A tryptophan sits on a strand of this target, a SPOR domain-containing protein from Sphingomonadales, offering its broad indole ring to a binding partner. Around it lies a site of strands and loops bordered by helices, where aromatic side chains mix with charged ones. Our starting point is a helical minibinder of 71 residues. Every structure and change in binding described here comes from a computational model, and none has been observed in an experiment.

Target sequence: MDITKIEVPRERNEPVSPPPTLAHPARHWVQVATGKDISALAFDWRRIARKADKLLDGKGPFTTPWVEANRLLAGPYDTASAARLVVNQLKENGIDSFTFTSDAGQEIAPLD

Starting binder: GVLEEFERYFDDILRDFSPDAARQALFLYRIYRRLRRRGISPEERRALEEFAREMIEQYKEYRRARDERRQ

The binder meets the target with its second and third helices and the loop leading into the second. Its Phe27, Leu28, Ile31, Leu48 and Phe51 gather around the tryptophan, target Trp66. Its Phe17, Ala21, Gln24, Phe51, Glu54, Met55 and Gln58 surround another ring, target Phe98.

Each candidate makes one or two replacements in the baseline, the best design so far, and is compared with it.

## Candidate 1: Leu28 and Phe51

Do Leu28Val and Phe51Gln together make the binder stick better to the target?

Prediction: No, binding gets worse.

In helix 2, the binder's Val28 still touches target Trp66, as leucine does. In helix 3, Phe51 lies against target Gln31, Trp66 and Phe98. Glutamine keeps the Trp66 contact and hydrogen-bonds to target Gln31 and Arg71, but leaves Phe98. Losing a ring that spans both aromatics may be costly, though the two replacements cannot be judged separately.

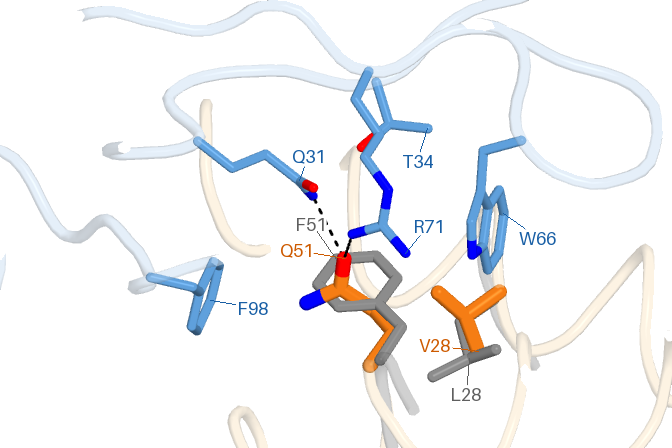
Phe51Gln and Leu28Val near target Gln31, Trp66, Arg71 and Phe98, with old side chains in gray, new ones in orange and target residues in blue. The close-ups each come from a single predicted structure, whose polar contacts are dashed; the text follows the consensus of the predictions, so the two can differ.

## Candidate 2: Ile31 and Leu35

Does pairing Ile31Thr with Leu35Ile weaken or strengthen the binder's grip?

Prediction: Neither, the grip is essentially unchanged.

Both sit in helix 2. The binder's Thr31 keeps isoleucine's contact with target Trp66 and adds Val67, while position 35 only grazes the target with either side chain. A salt bridge also appears between binder Arg38 and target Glu68. This edge seems tolerant of modest changes, and the starting design remains the baseline.

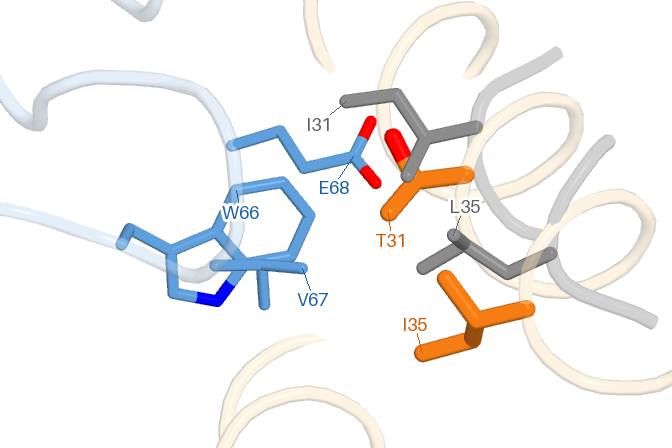
Ile31Thr and Leu35Ile beside target Trp66, Val67 and Glu68.

## Candidate 3: Glu50

If the baseline acquires Glu50Tyr, which way does binding move?

Prediction: Sharply downward, most likely.

The binder's Glu50, in helix 3, forms a salt bridge with target Arg71 and rests against Phe100. With tyrosine, the model cannot place the binder reliably. A bulky, neutral ring has no charge to offer the arginine, which may explain the drop.

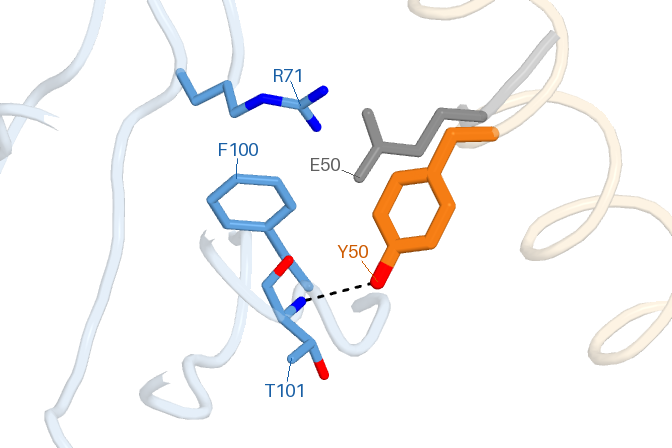
Glu50Tyr with target Arg71, Phe100 and Thr101.

## Candidate 4: Glu54

Where does Glu54Tyr stand relative to the baseline?

Prediction: Behind it.

One turn along helix 3, the binder's Glu54 touches target Phe98 and hydrogen-bonds to both the backbone and side chain of Thr99. Tyrosine lies against target Thr99 and Phe100, but gives up those bonds and the Phe98 contact. Extra aromatic surface appears to be a poor trade for well-placed polar atoms.

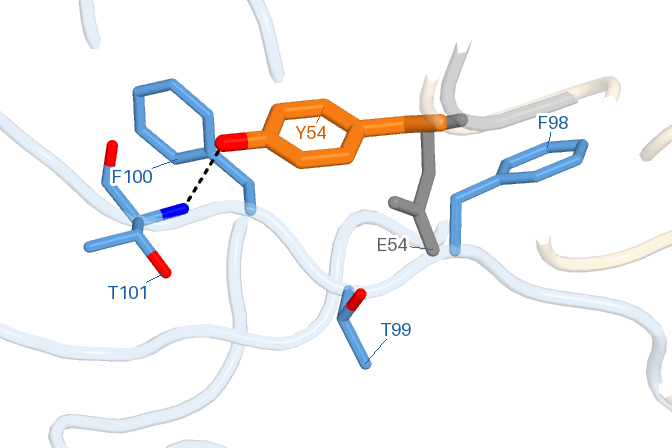
Glu54Tyr alongside target Phe98, Thr99 and Phe100.

## Candidate 5: Asp20 and Glu54

Could Asp20Trp with Glu54His give the binder a tighter hold?

Prediction: No, a looser hold.

Early in helix 2, the binder's Asp20 forms salt bridges with target Arg47 and Lys51. Tryptophan exchanges these for contact with target Val32, Ala33, Ile48 and Asp96. The binder's His54 keeps the bond to the target's Thr99 backbone but not to its side chain, and binder Phe17 and Ala21 slip off target Phe98. Removing either acid could contribute to the loss.

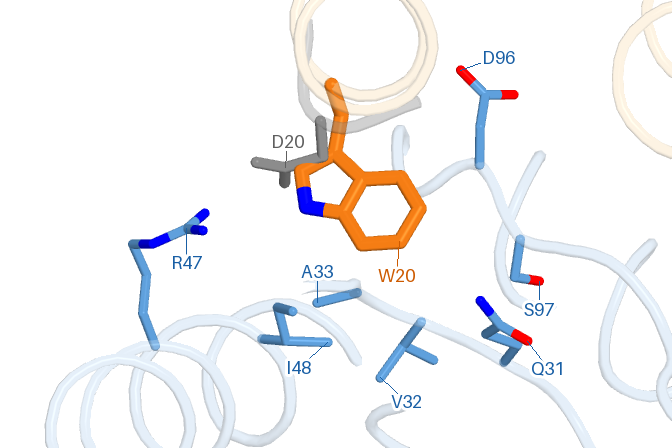
Asp20Trp among target Val32, Ala33, Arg47, Ile48 and Asp96.

## Candidate 6: Gln58

Does Gln58Asp make the binder stick better?

Prediction: No, it makes binding worse.

The binder's Gln58, in helix 3, rests on target Phe98. Aspartate does too, adding a salt bridge to target Arg84 and hydrogen bonds to Thr99. However, binder Glu54 loses a bond to Thr99, and binder Phe51 leaves target Phe98. The new acid may compete with its neighbour, so promising local contacts need not improve the whole interface.

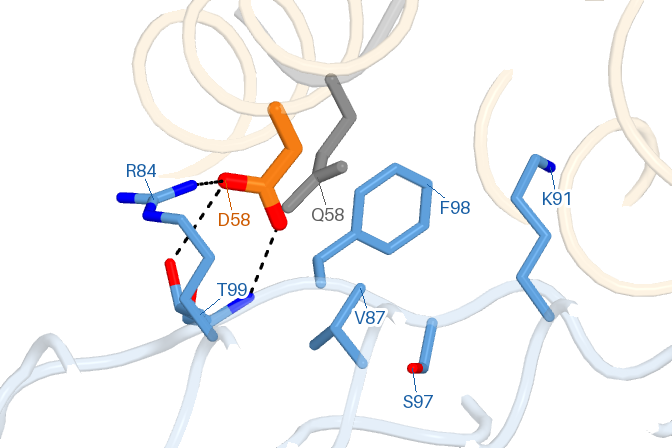
Gln58Asp near target Arg84, Phe98 and Thr99.

## Candidate 7: Glu44

Does Glu44Ala weaken or strengthen the grip?

Prediction: It strengthens it.

Neither glutamate nor alanine at this position in the binder's helix 3 makes lasting contact with the target. The one addition is far away, where binder Asp20 meets target Ile48. Alanine generally favors helices, which might help, but the contacts do not explain the gain. Glu44Ala joins the baseline.

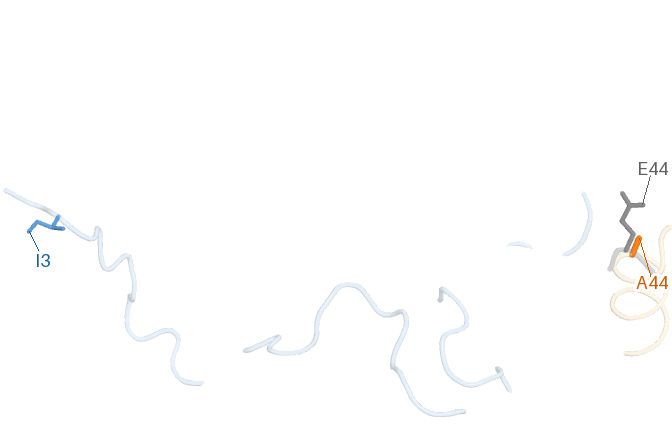
Glu44Ala, shown with target Ile3.

## Candidate 8: Glu50

Suppose the baseline acquires Glu50Lys: where does binding go?

Prediction: Most likely a long way down.

Lysine touches target Phe100 and hydrogen-bonds to the backbone of Thr101, but the salt bridge from binder position 50 to target Arg71 is gone. Binder Glu54 pairs with that arginine instead, abandoning target Phe98 and the Thr99 backbone. As with tyrosine, the missing negative charge is a likely cause.

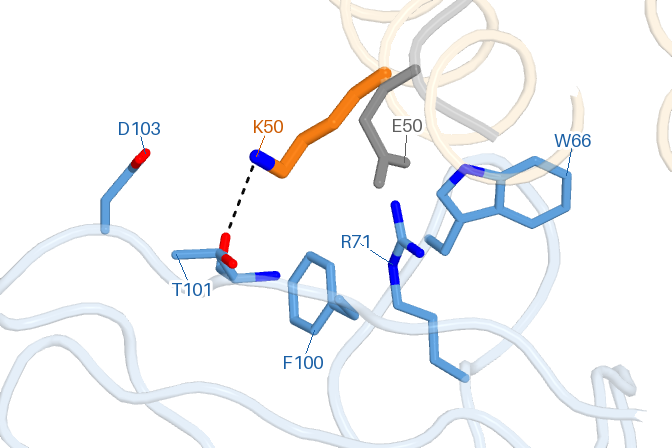
Glu50Lys with target Arg71, Phe100 and Thr101.

## Candidate 9: Leu48

How does Leu48Val compare with the baseline?

Prediction: It falls behind.

From helix 3, the binder's Leu48 fits against target Trp66 and Val67. Valine, shorter by a carbon, hardly reaches either. Both side chains are hydrophobic, so length probably matters here, although valine's weaker taste for helices could also play a part.

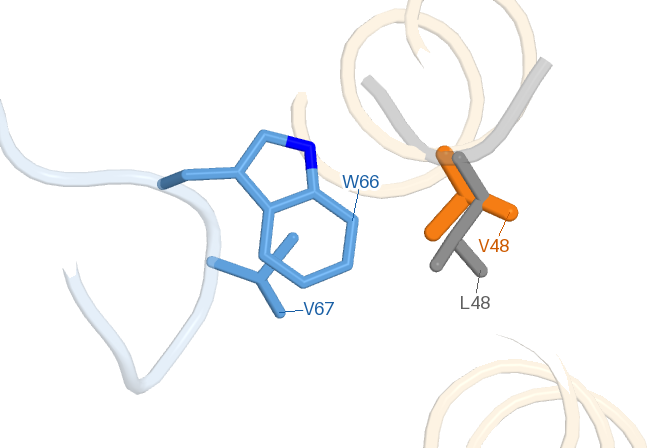
Leu48Val opposite target Trp66 and Val67.

## Candidate 10: Ala21 and Glu54

Could Ala21His and Glu54Gly tighten the hold?

Prediction: No, the hold is much looser.

The binder's Ala21, in helix 2, nestles against target Asp96 and Phe98, while its Glu54 bonds to target Thr99. The candidate yields no trustworthy arrangement of the complex. Histidine may crowd the first site, and glycine removes the bonding side chain at the second. Either could be responsible.

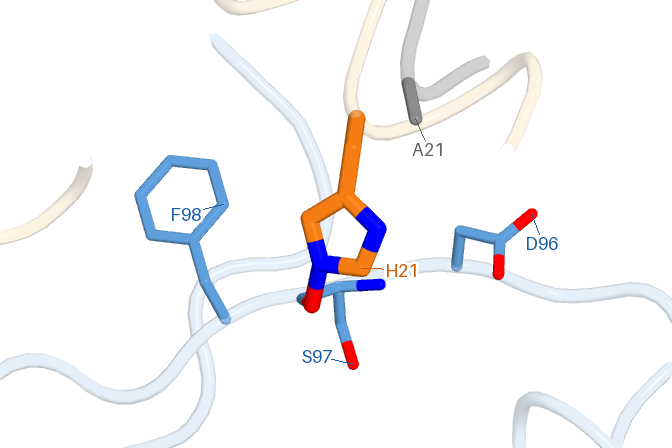
Ala21His near target Asp96, Ser97 and Phe98.

## Candidate 11: Ala21

Does Ala21Leu alone improve binding?

Prediction: No, it makes binding far worse.

Again the model finds no dependable placement for the binder. Leucine might seem a natural partner for target Phe98, but alanine's methyl group already touches that ring and target Asp96. Together with the histidine candidate, this suggests there is room for only a small side chain.

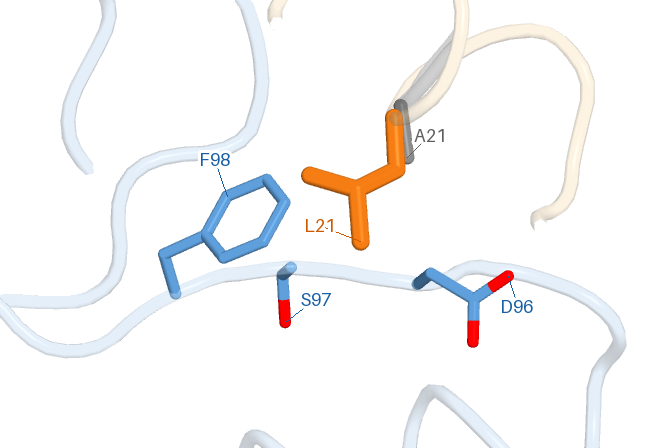
Ala21Leu laid onto the baseline's pose, with target Asp96, Ser97 and Phe98.

## Candidate 12: Phe27

Is the grip weaker or stronger with Phe27Leu?

Prediction: Much stronger.

The binder's Phe27, in helix 2, spreads across target Thr34, Gly35, Lys36 and Ala69. Leucine touches only Thr34, yet contacts appear elsewhere: binder Phe51 with target Thr34, binder Ile31 with target Glu68, and binder Ser18 with target Asp96. One reading is that the rigid ring props the binder away, and a smaller residue lets it settle. Phe27Leu is carried forward alongside Glu44Ala.

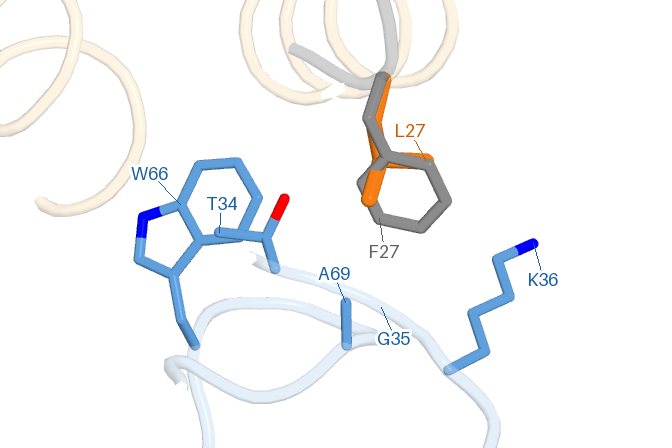
Phe27Leu beside target Thr34, Gly35, Lys36 and Ala69.

## Candidate 13: Gln24

If the baseline takes on Gln24Leu, which way does binding move?

Prediction: Steeply downward, in all likelihood.

The binder's Gln24 reaches from helix 2 to hydrogen-bond with target Gln31 and the Val32 backbone, while touching Ala33, Thr34 and Phe98. With leucine, the binder's position becomes uncertain. A hydrocarbon side chain cannot make those bonds and would probably cover polar groups without satisfying them.

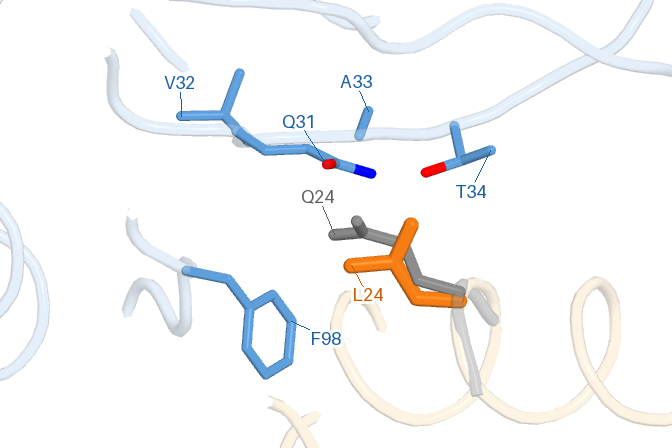
Gln24Leu among target Gln31, Val32, Ala33, Thr34 and Phe98.

## Candidate 14: Phe17 and Gln24

Where does the combination of Phe17Met and Gln24Lys stand?

Prediction: Far behind the baseline.

No convincing complex emerges. In the binder's loop, methionine replaces a ring that lies against target Asp96 and Phe98. At binder position 24, lysine can donate hydrogen bonds but, unlike glutamine, cannot accept them. That fits a need for the amide, though the methionine may share the blame.

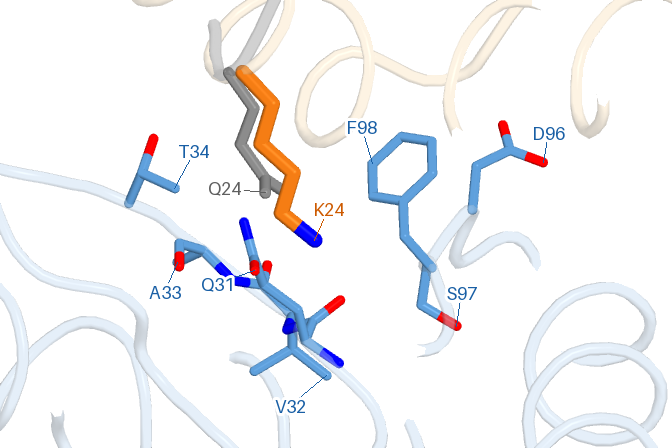
Gln24Lys laid onto the baseline's pose, near target Gln31, Val32, Thr34 and Phe98.

## Candidate 15: Glu50

Could Glu50Pro give a tighter hold?

Prediction: No, a far looser one.

Proline loses glutamate's salt bridge to target Arg71 and its contact with Phe100, making no stable contact in return. It may also distort helix 3. Tyrosine, lysine and proline differ greatly, but all remove the carboxylate, which points to that group as what the position needs.

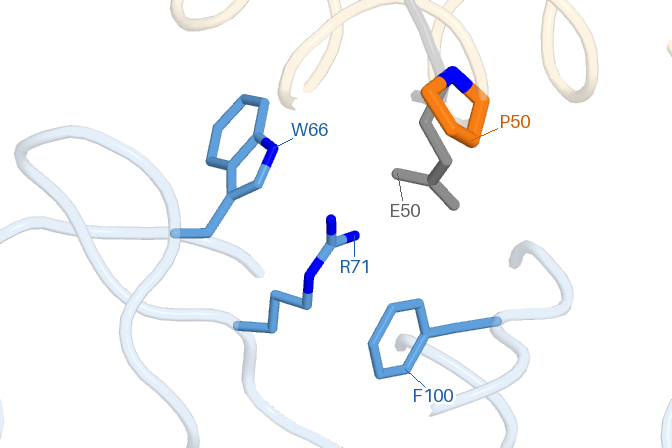
Glu50Pro with target Trp66, Arg71 and Phe100.

## Candidate 16: Phe17

Does Phe17Asp help the binder stick?

Prediction: No, binding becomes much worse.

The binder's loop loses its ring against target Asp96 and Phe98, and puts a negative charge beside that same aspartate. Nearby, binder Ser18 loses its bond to the target's Asp96 backbone, and binder Ala21 leaves target Phe98. Repulsion and lost packing plausibly combine to unsettle this corner.

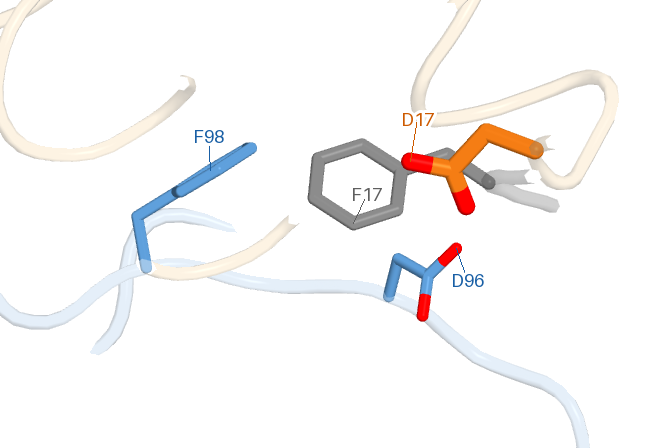
Phe17Asp next to target Asp96 and Phe98.

## Candidate 17: Leu28 and Gln58

Do Leu28His and Gln58Val weaken or strengthen the grip?

Prediction: Together they strengthen it.

Each keeps its predecessor's partner: binder His28 lies against target Trp66, and binder Val58 against target Phe98. Binder Tyr62 gains a hydrogen bond to target Asp96, and binder Ile31 reaches target Val67, while a few other contacts lapse. A ring beside the tryptophan or a nonpolar group beside the phenylalanine could help, but neither is tested alone. Both enter the baseline.

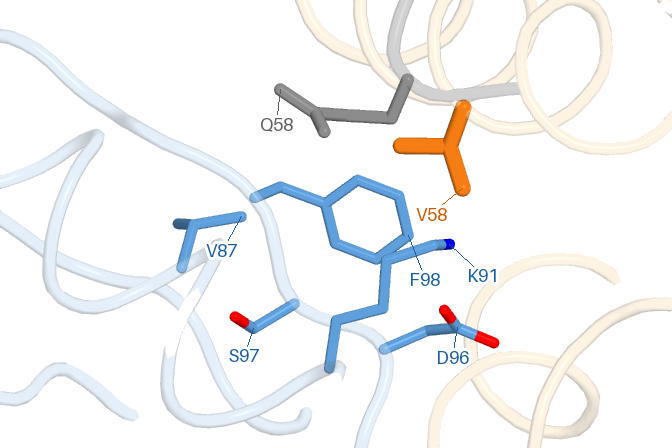
Gln58Val near target Lys91, Asp96, Ser97 and Phe98.

## Candidate 18: Asp20

With Asp20Gly added to the baseline, where does binding head?

Prediction: Downward, most likely.

The binder's Asp20 now sits near a like charge, target Asp44, but also pairs with target Arg47 and touches Ile48. Glycine gives up all of these and adds flexibility to the helix. The salt bridge, also absent from the tryptophan candidate, seems worth more than relief from the repulsion.

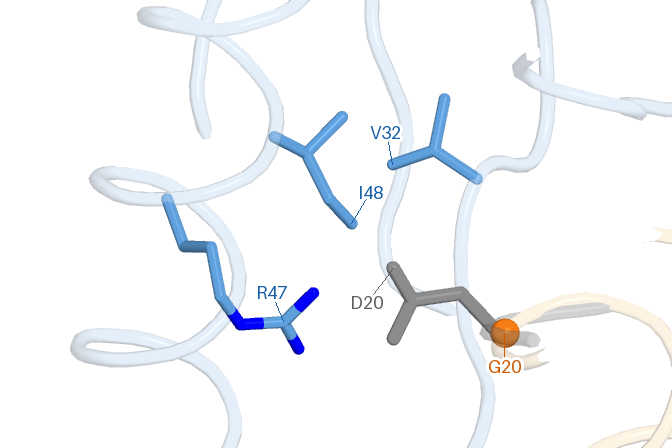
Asp20Gly with target Val32, Arg47 and Ile48.

## Candidate 19: Leu35

Where does Leu35His stand against the baseline?

Prediction: About level with it.

The binder's Leu35 only brushes target Val67 and Glu68. Histidine settles against Val67 and hydrogen-bonds to Glu68, with no clear benefit. At the rim of an interface, such a bond may simply replace one made with water. As with isoleucine earlier, the position appears permissive, and leucine stays.

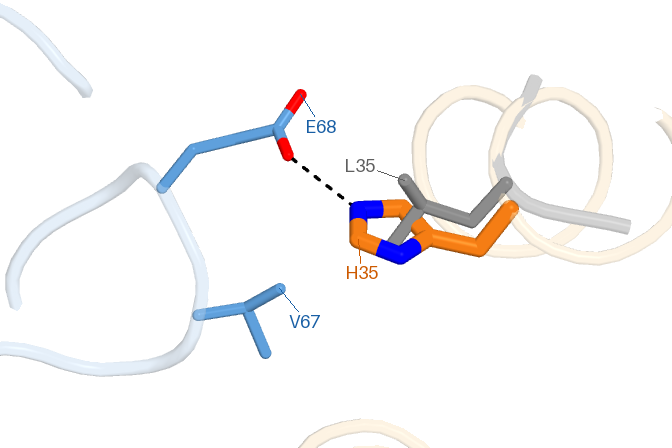
Leu35His beside target Val67 and Glu68.

## What the target wants

The best design is candidate 17, carrying Phe27Leu, Leu28His, Glu44Ala and Gln58Val. It is predicted to bind far better than the starting design, and its modelled interface is confident.

Final binder: GVLEEFERYFDDILRDFSPDAARQALLHYRIYRRLRRRGISPEARRALEEFAREMIEVYKEYRRARDERRQ

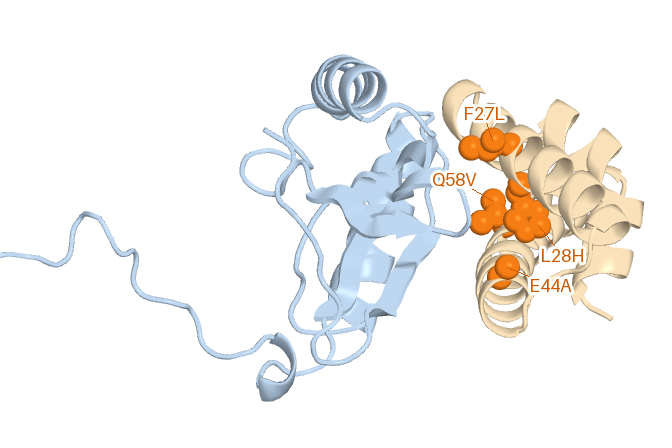
The whole final complex, with the target in pale blue, the binder in pale orange and side chains that differ from the start as orange spheres.

The predictions favor a binder that covers both of the target's central rings. Against target Trp66, it places His28, Ile31 and a full-length Leu48. Against target Phe98, it places Phe17, Met55, Val58 and a small Ala21, with Phe51 spanning the two rings. Binder position 27, facing target Thr34, fares much better as leucine than as phenylalanine.

Around that packing, the model prefers specific polar partners: the binder's Gln24 amide for target Gln31 and the Val32 backbone, its Glu50 for target Arg71, its Glu54 for target Thr99, and its Asp20 for target Arg47. Away from the core, binder position 35 is forgiving, and alanine is favored over glutamate at 44 for reasons the contacts leave open.

The changes these predictions advise against are adding bulk at binder position 21, shortening Leu48, removing the amide at 24 or the acids at 20, 50 and 54, and introducing aspartate at 17 or 58. On this target, they favor side chains that fit without disturbing their neighbours, even when those side chains touch less of the surface.